The target was an N-acetyltransferase domain-containing protein from Gammaproteobacteria.

Target sequence: MKLVCKTERLVVRQLTLKDADFVIRLYNDESFIRNIADKNIRTSEDAEIYLTNGPLASYETYGFGLNLVSLRKTGTPIGICGVLKRPELDSPDLGYAFLPEYCNQGYATEASIGVLQHVVKALSLDTVLAVTFPSNKGSNRVLTKVGFELKGTIELYGLENNLYEYRA

Starting minibinder sequence: ELNFRKLLNYIDLSPEEFDAVQRQYIAELRRAARRSPAARRLLERAEERRASGDFSDRRARLAFMGLMQ

All structures and effects here were computed rather than measured, by comparing the predicted interfaces of the designs.

The first mutant, N3→I/L67→K/M68→F, changed the binder's N-terminal loop and the end of helix 3. The starting design had no reliable placement on the target, so the old residues had no assignable contacts. Predicted binding was reduced. The mutant could not be placed either, which left the cause unclear.

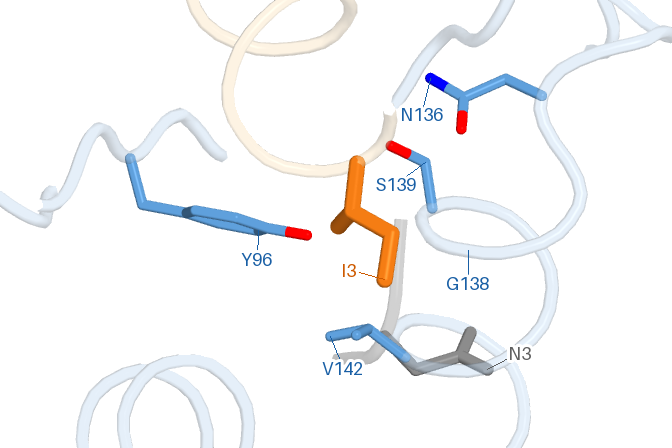
N3→I near target Y96, N136 and S139, with the old binder overlaid on the new pose (old side chain gray, new one orange, target residues blue). The close-ups each come from a single predicted structure, whose polar contacts are dashed; the text goes by what most predictions agree on, which may be fewer bonds.

E1→G/I11→E/L42→T altered two loop positions and one in helix 2, again with no known partners. Predicted binding was unchanged, and the parent sequence was kept. In this model G1 formed a backbone hydrogen bond with target F98, E11 lay against target N40, and T42 hydrogen-bonded to target T61, without any net benefit.

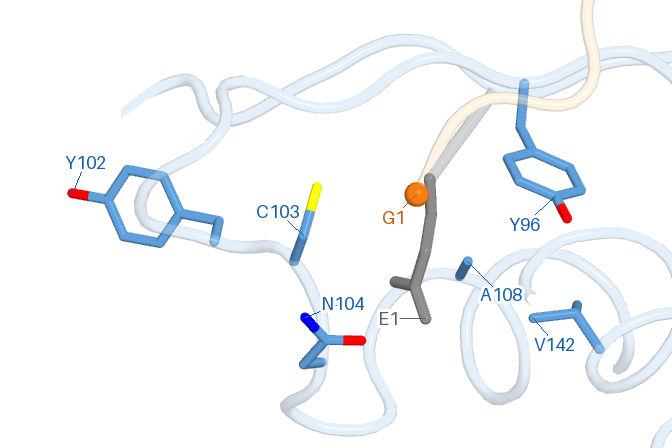
E1→G, with target Y96, C103, A108 and V142.

L62→H replaced a helix 3 leucine, whose contacts were undefined, with a more polar ring. It underperformed in silico. No dependable pose emerged, though the result hinted that this position prefers a hydrophobic side chain.

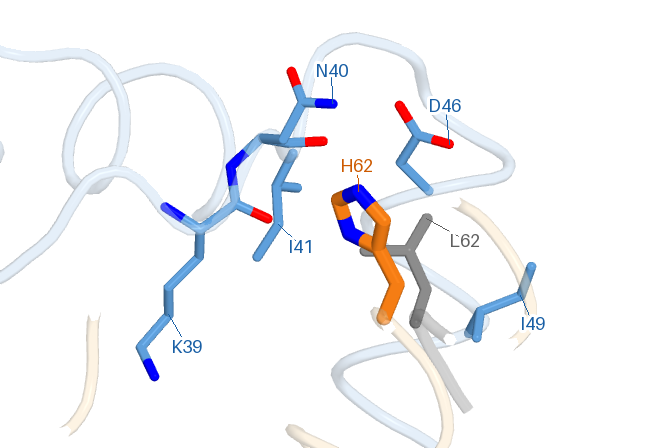
L62→H beside target I41, D46 and I49.

In helix 1, Q24→I swapped an amide with no established partner for a branched hydrocarbon. The modelled interaction was about as strong as before, and the binder's placement remained too uncertain to interpret.

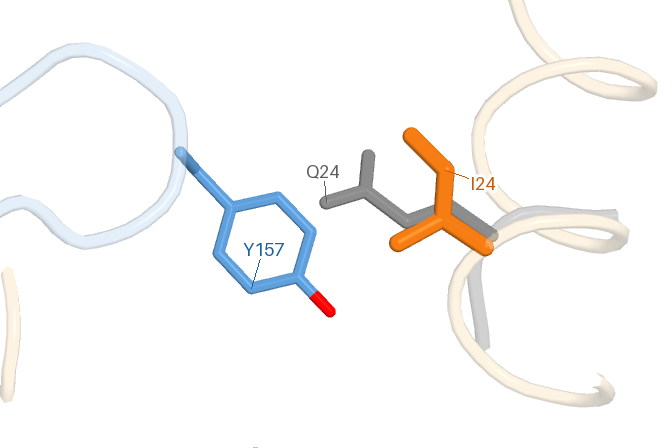
Q24→I and target Y157.

M68→D put a short acid in place of a helix 3 methionine, whose surroundings were also unresolved. It was predicted to impair binding. Aspartate is costly to shield from water, but without a trustworthy pose that explanation was only a guess.

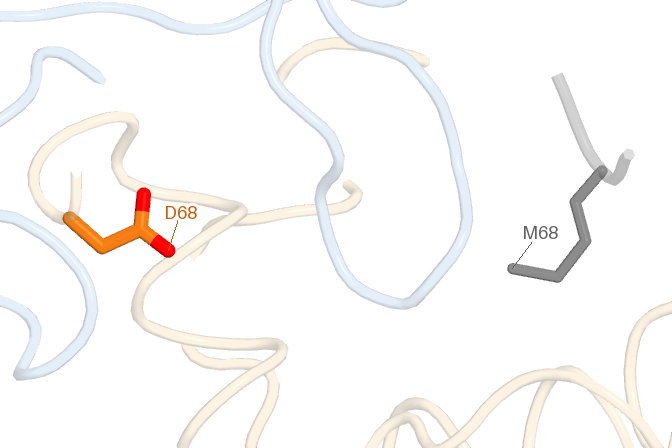
M68→D, with the old binder overlaid on the new pose and no target residue close enough to show.

G66→A added a methyl group to a helix 3 glycine that had no defined contacts. Predicted binding improved greatly, and this became the parent sequence. The binder now had a clear pose, with A66 resting against target Y50 and N53. Alanine favors helices much more than glycine does, so it may have steadied helix 3 while also filling a small space at the interface.

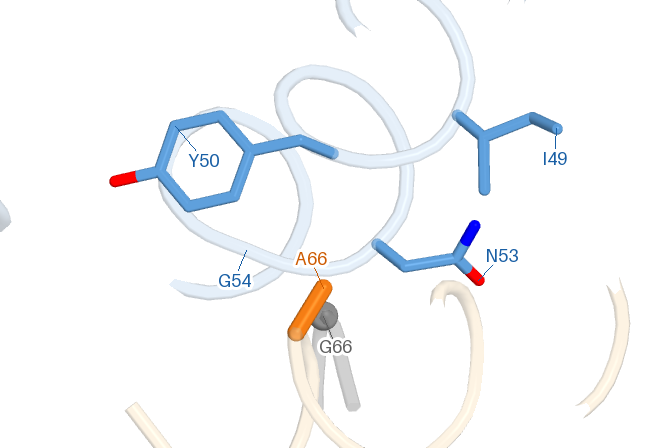
G66→A with target I49, Y50, N53 and G54.

L62→N changed a leucine that now sat against target I41, D46 and I49. The modelled interaction got far weaker, and the binder lost its defined placement. Asparagine is close to leucine in size but polar. Together with the histidine result, this suggested that the two target isoleucines need a nonpolar partner.

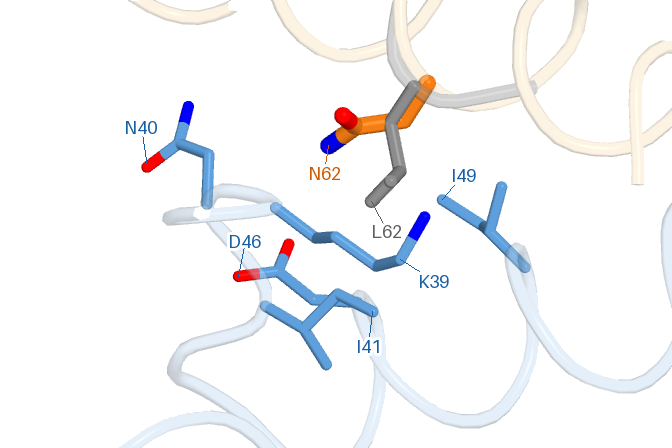
L62→N overlaid on the parent's pose, near target I41, D46 and I49.

L42→M exchanged a helix 2 leucine that only grazed target Y62. The mutant outperformed the parent sequence in silico and replaced it. M42 nestled against both T61 and Y62 of the target, although binder L2 lost contact with target F32. Methionine's longer, more flexible chain probably reached a surface that leucine could not cover.

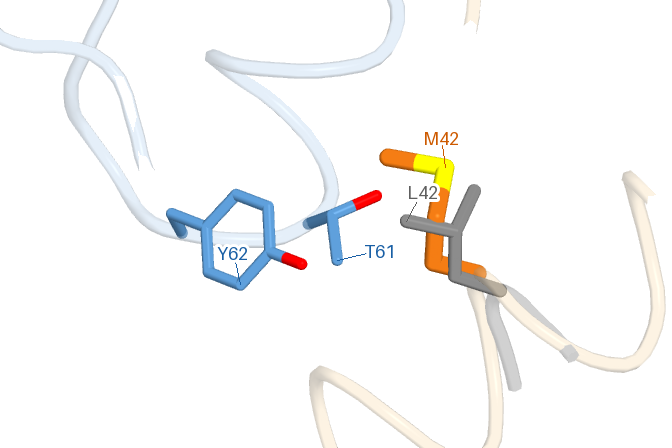
L42→M next to target T61 and Y62.

F4→A/I11→Y/L67→A altered residues that touched target L66, N40 and N53, respectively. The combination was expected to reduce affinity. A4 had no consistent partner, Y11 and A67 made only glancing contacts, and the binder shifted, losing helix 1 contacts with target P87 and Y157. Shrinking two hydrophobic side chains was a plausible cause, but their shares could not be separated.

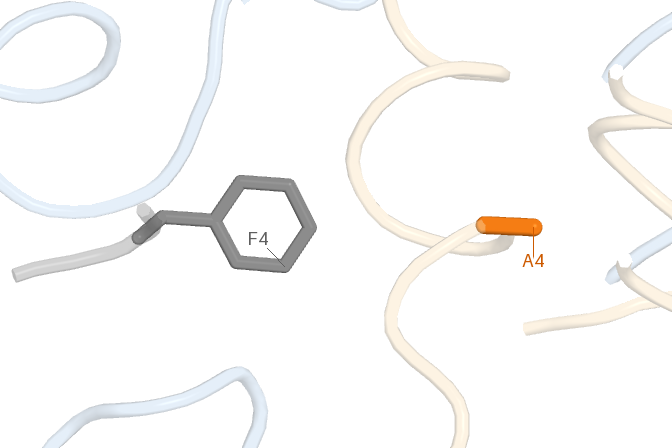
F4→A, with the old binder overlaid on the new pose and no target residue within drawing range.

R5→Y replaced a loop arginine that lay against target R86, V131 and L156, with its positive charge close to that of R86. Predicted binding stayed level, so the arginine remained. Tyrosine kept those neighbors and hydrogen-bonded to R86, while binder L2, F4 and I11 gained contacts. These contacts did not explain why removing an apparent repulsion brought no advantage.

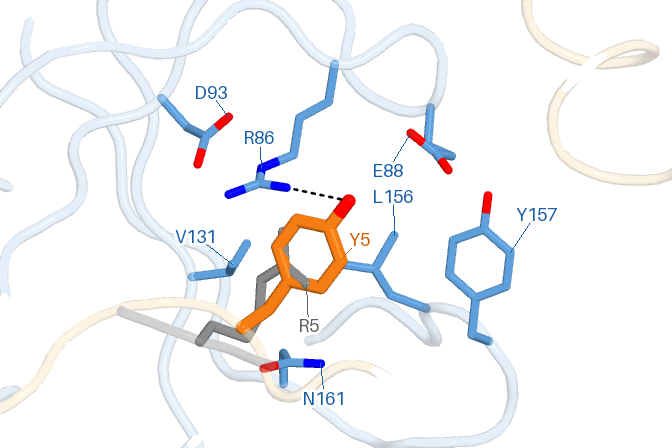
R5→Y among target R86, E88, V131 and L156.

F4→D/E28→I/R58→G spanned three parts of the binder. In the loop, F4 touched target L66, and in helix 1, E28 touched target P87 and E88. In helix 3, R58 formed a salt bridge with target D46 and a hydrogen bond to the backbone of target N40. Predicted binding was sharply reduced. The pose moved: D4 lay against target L159, I28 kept the old partners, and G58 had none. Losing the aromatic ring, losing the salt bridge and loosening the helix with glycine could each have contributed.

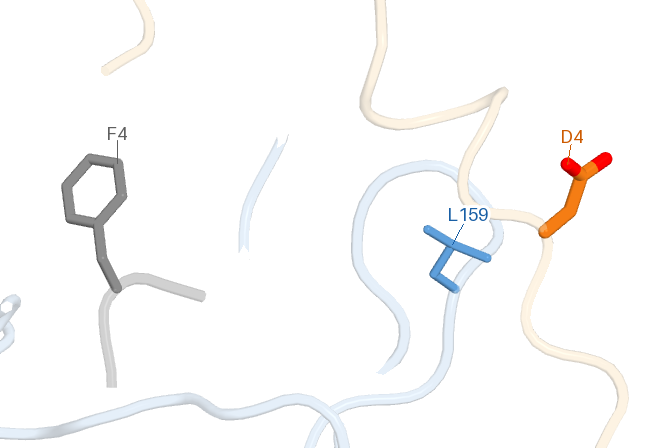
F4→D near target L159, with the old binder overlaid on the new pose.

I11→Y, this time alone, changed the loop residue resting on target N40. The mutant performed like its parent in silico and was not kept. Tyrosine added packing and a hydrogen bond with target D38, while binder L7 lost target Y157, perhaps an even trade. This pointed toward the alanines as the trouble in F4→A/I11→Y/L67→A.

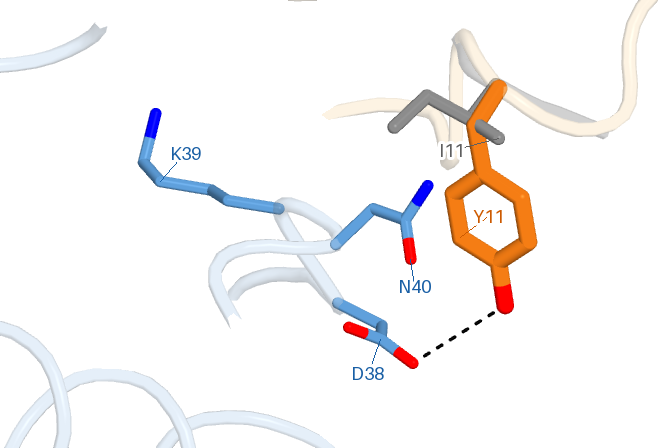
I11→Y alongside target D38, K39 and N40.

L67→V shortened the helix 3 side chain that leaned on target N53. The modelled interaction got weaker. Valine only brushed N53, and binder L7 lost target Y157, although L2 and F4 picked up target F32 and I80. Valine's shorter reach and poorer fit to helices were both plausible reasons.

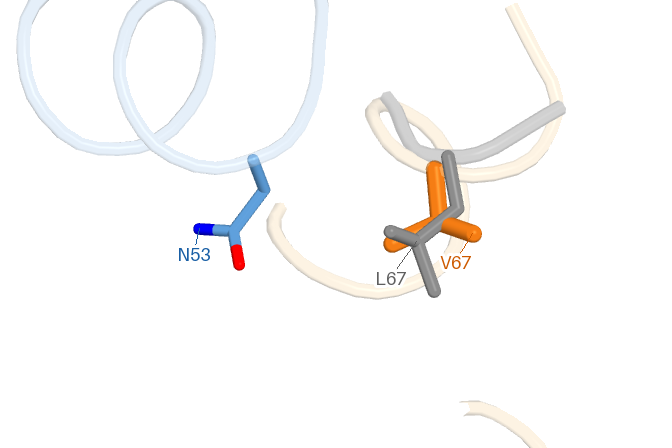
L67→V and target N53.

E1→R reversed the charge of the binder's first side chain, which lightly touched target Y96, A97, A108 and V142. Expected affinity was essentially the same, and the parent sequence stood. Arginine found no lasting contact, suggesting that the glutamate had contributed little.

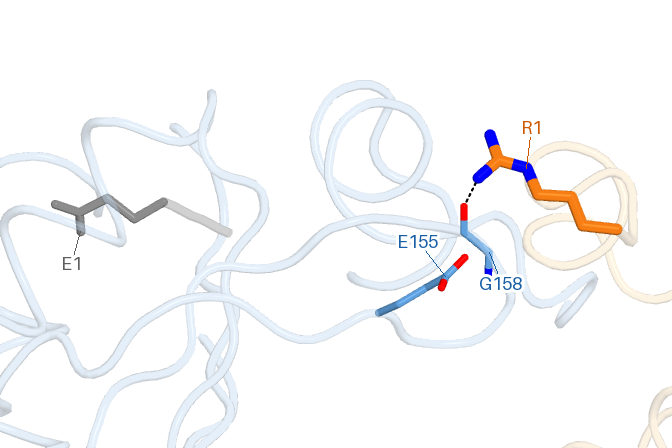
E1→R with target E155 and G158, the old binder overlaid on the new pose.

E1→I made that same loosely held position hydrophobic. Predicted binding was again unchanged, so E1 stayed. Isoleucine met target I36 and A97 and formed a backbone hydrogen bond to target S139, while binder L7 lost target Y157. Side-chain identity seemed to matter little at this terminus.

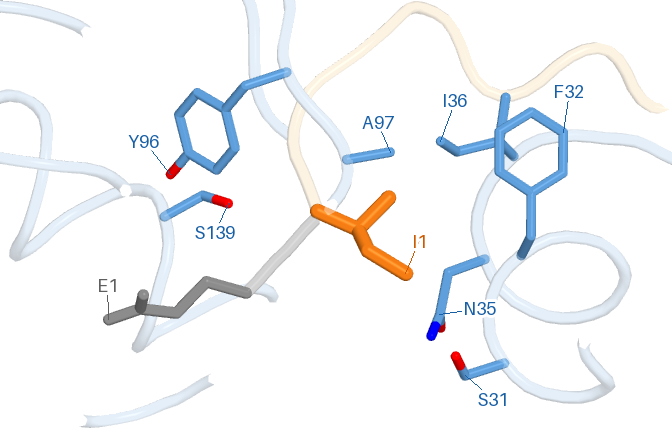
E1→I among target F32, I36, A97 and S139.

Y10→F removed the hydroxyl from a loop residue with no regular target contact. The modelled interaction held steady, and the mutation was not carried forward. Binder N3 gained contacts with target G95 and Y96, but F10 itself stayed unengaged, which probably explained the tolerance.

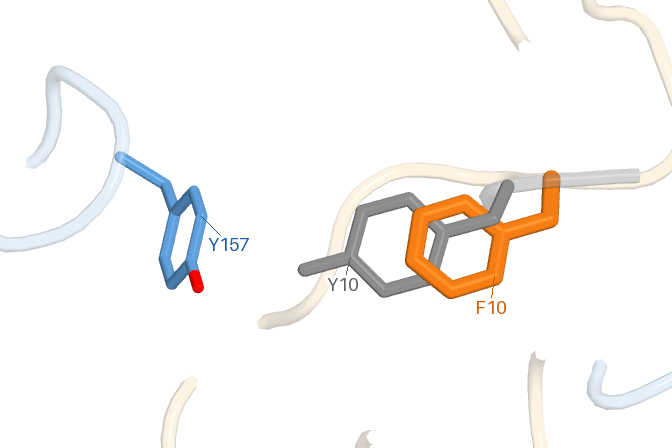
Y10→F, shown with target Y157.

A38→G/R49→T/L62→I changed two helices. In helix 2, A38 touched target Y62 and R49 hydrogen-bonded to target N53, while in helix 3, L62 lay on target I41, D46 and I49. The trio was predicted to improve binding and became the parent sequence. G38 only skimmed the target and T49 lost contact, while I62 traded target I41 for Y50. In the loop, L2, F4 and K6 gained target F32, I80 and L159, respectively, and L7 lost target Y157. Better hydrophobic packing may have outweighed the lost hydrogen bond, but no single mutation could be credited.

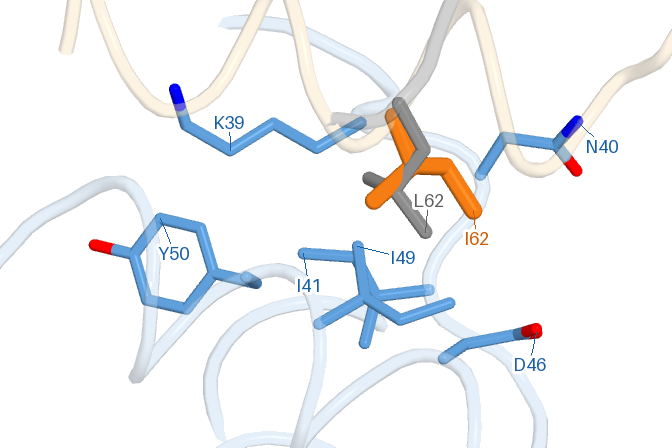
L62→I with target I41, D46, I49 and Y50.

R41→H replaced a helix 2 arginine that just reached target T61. Predicted binding was unchanged, and R41 was retained. Histidine sat more fully against T61. Elsewhere, binder R45 gained a hydrogen bond to the backbone of target T52, and N3 exchanged one with target S139 for one with Y96. These small rearrangements apparently added little overall.

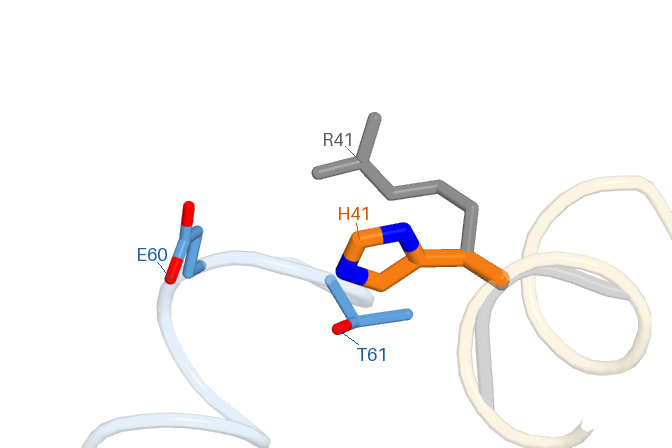
R41→H beside target E60 and T61.

The best design in the series carried A38→G/L42→M/R49→T/L62→I/G66→A. It far outperformed the starting sequence in silico, and its interface was predicted with confidence.

Final sequence: ELNFRKLLNYIDLSPEEFDAVQRQYIAELRRAARRSPGARRMLERAEETRASGDFSDRRARIAFMALMQ

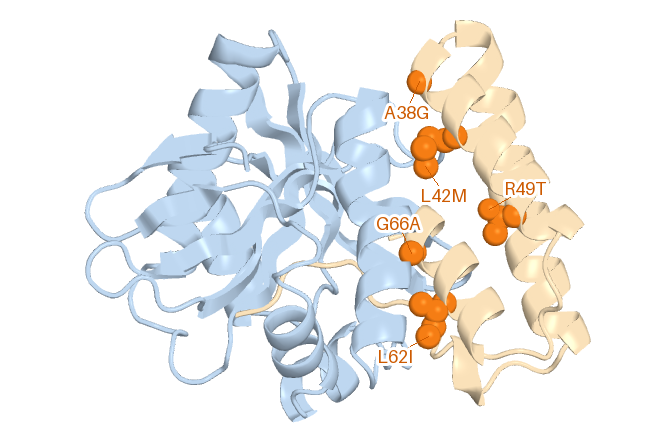
The whole final complex, with the target pale blue, the binder pale orange and side chains that differ from the start as orange spheres.

Against this target, the predictions favored a binder whose helix 3 presents nonpolar side chains to the target helix bearing I49, Y50 and N53. That meant alanine rather than glycine at binder position 66, leucine or isoleucine at 62, and leucine at 67. Next to this patch, binder R58 and R59 formed salt bridges with the target's acidic E45/D46 pair, though neither arginine was tested alone. On helix 2, methionine at 42 was preferred to leucine, apparently for its reach to target T61 and Y62.

The binder's N-terminal loop supplied another large part of the modelled interface. Its backbone hydrogen-bonded to target I36, Y96 and F98, and F4 sat among target I36, L66, I80 and Y96. A large hydrophobic residue looked desirable at position 4, although it was only changed alongside other mutations. Helix 1 added packing around target P87.

The predictions argued against polar residues at binder position 62, shorter side chains at 67 and aspartate at 68, and less directly against stripping away F4 or R58. Positions 1, 5, 10, 11 and 41 tolerated the substitutions tried, but extra contacts there did not improve predicted binding.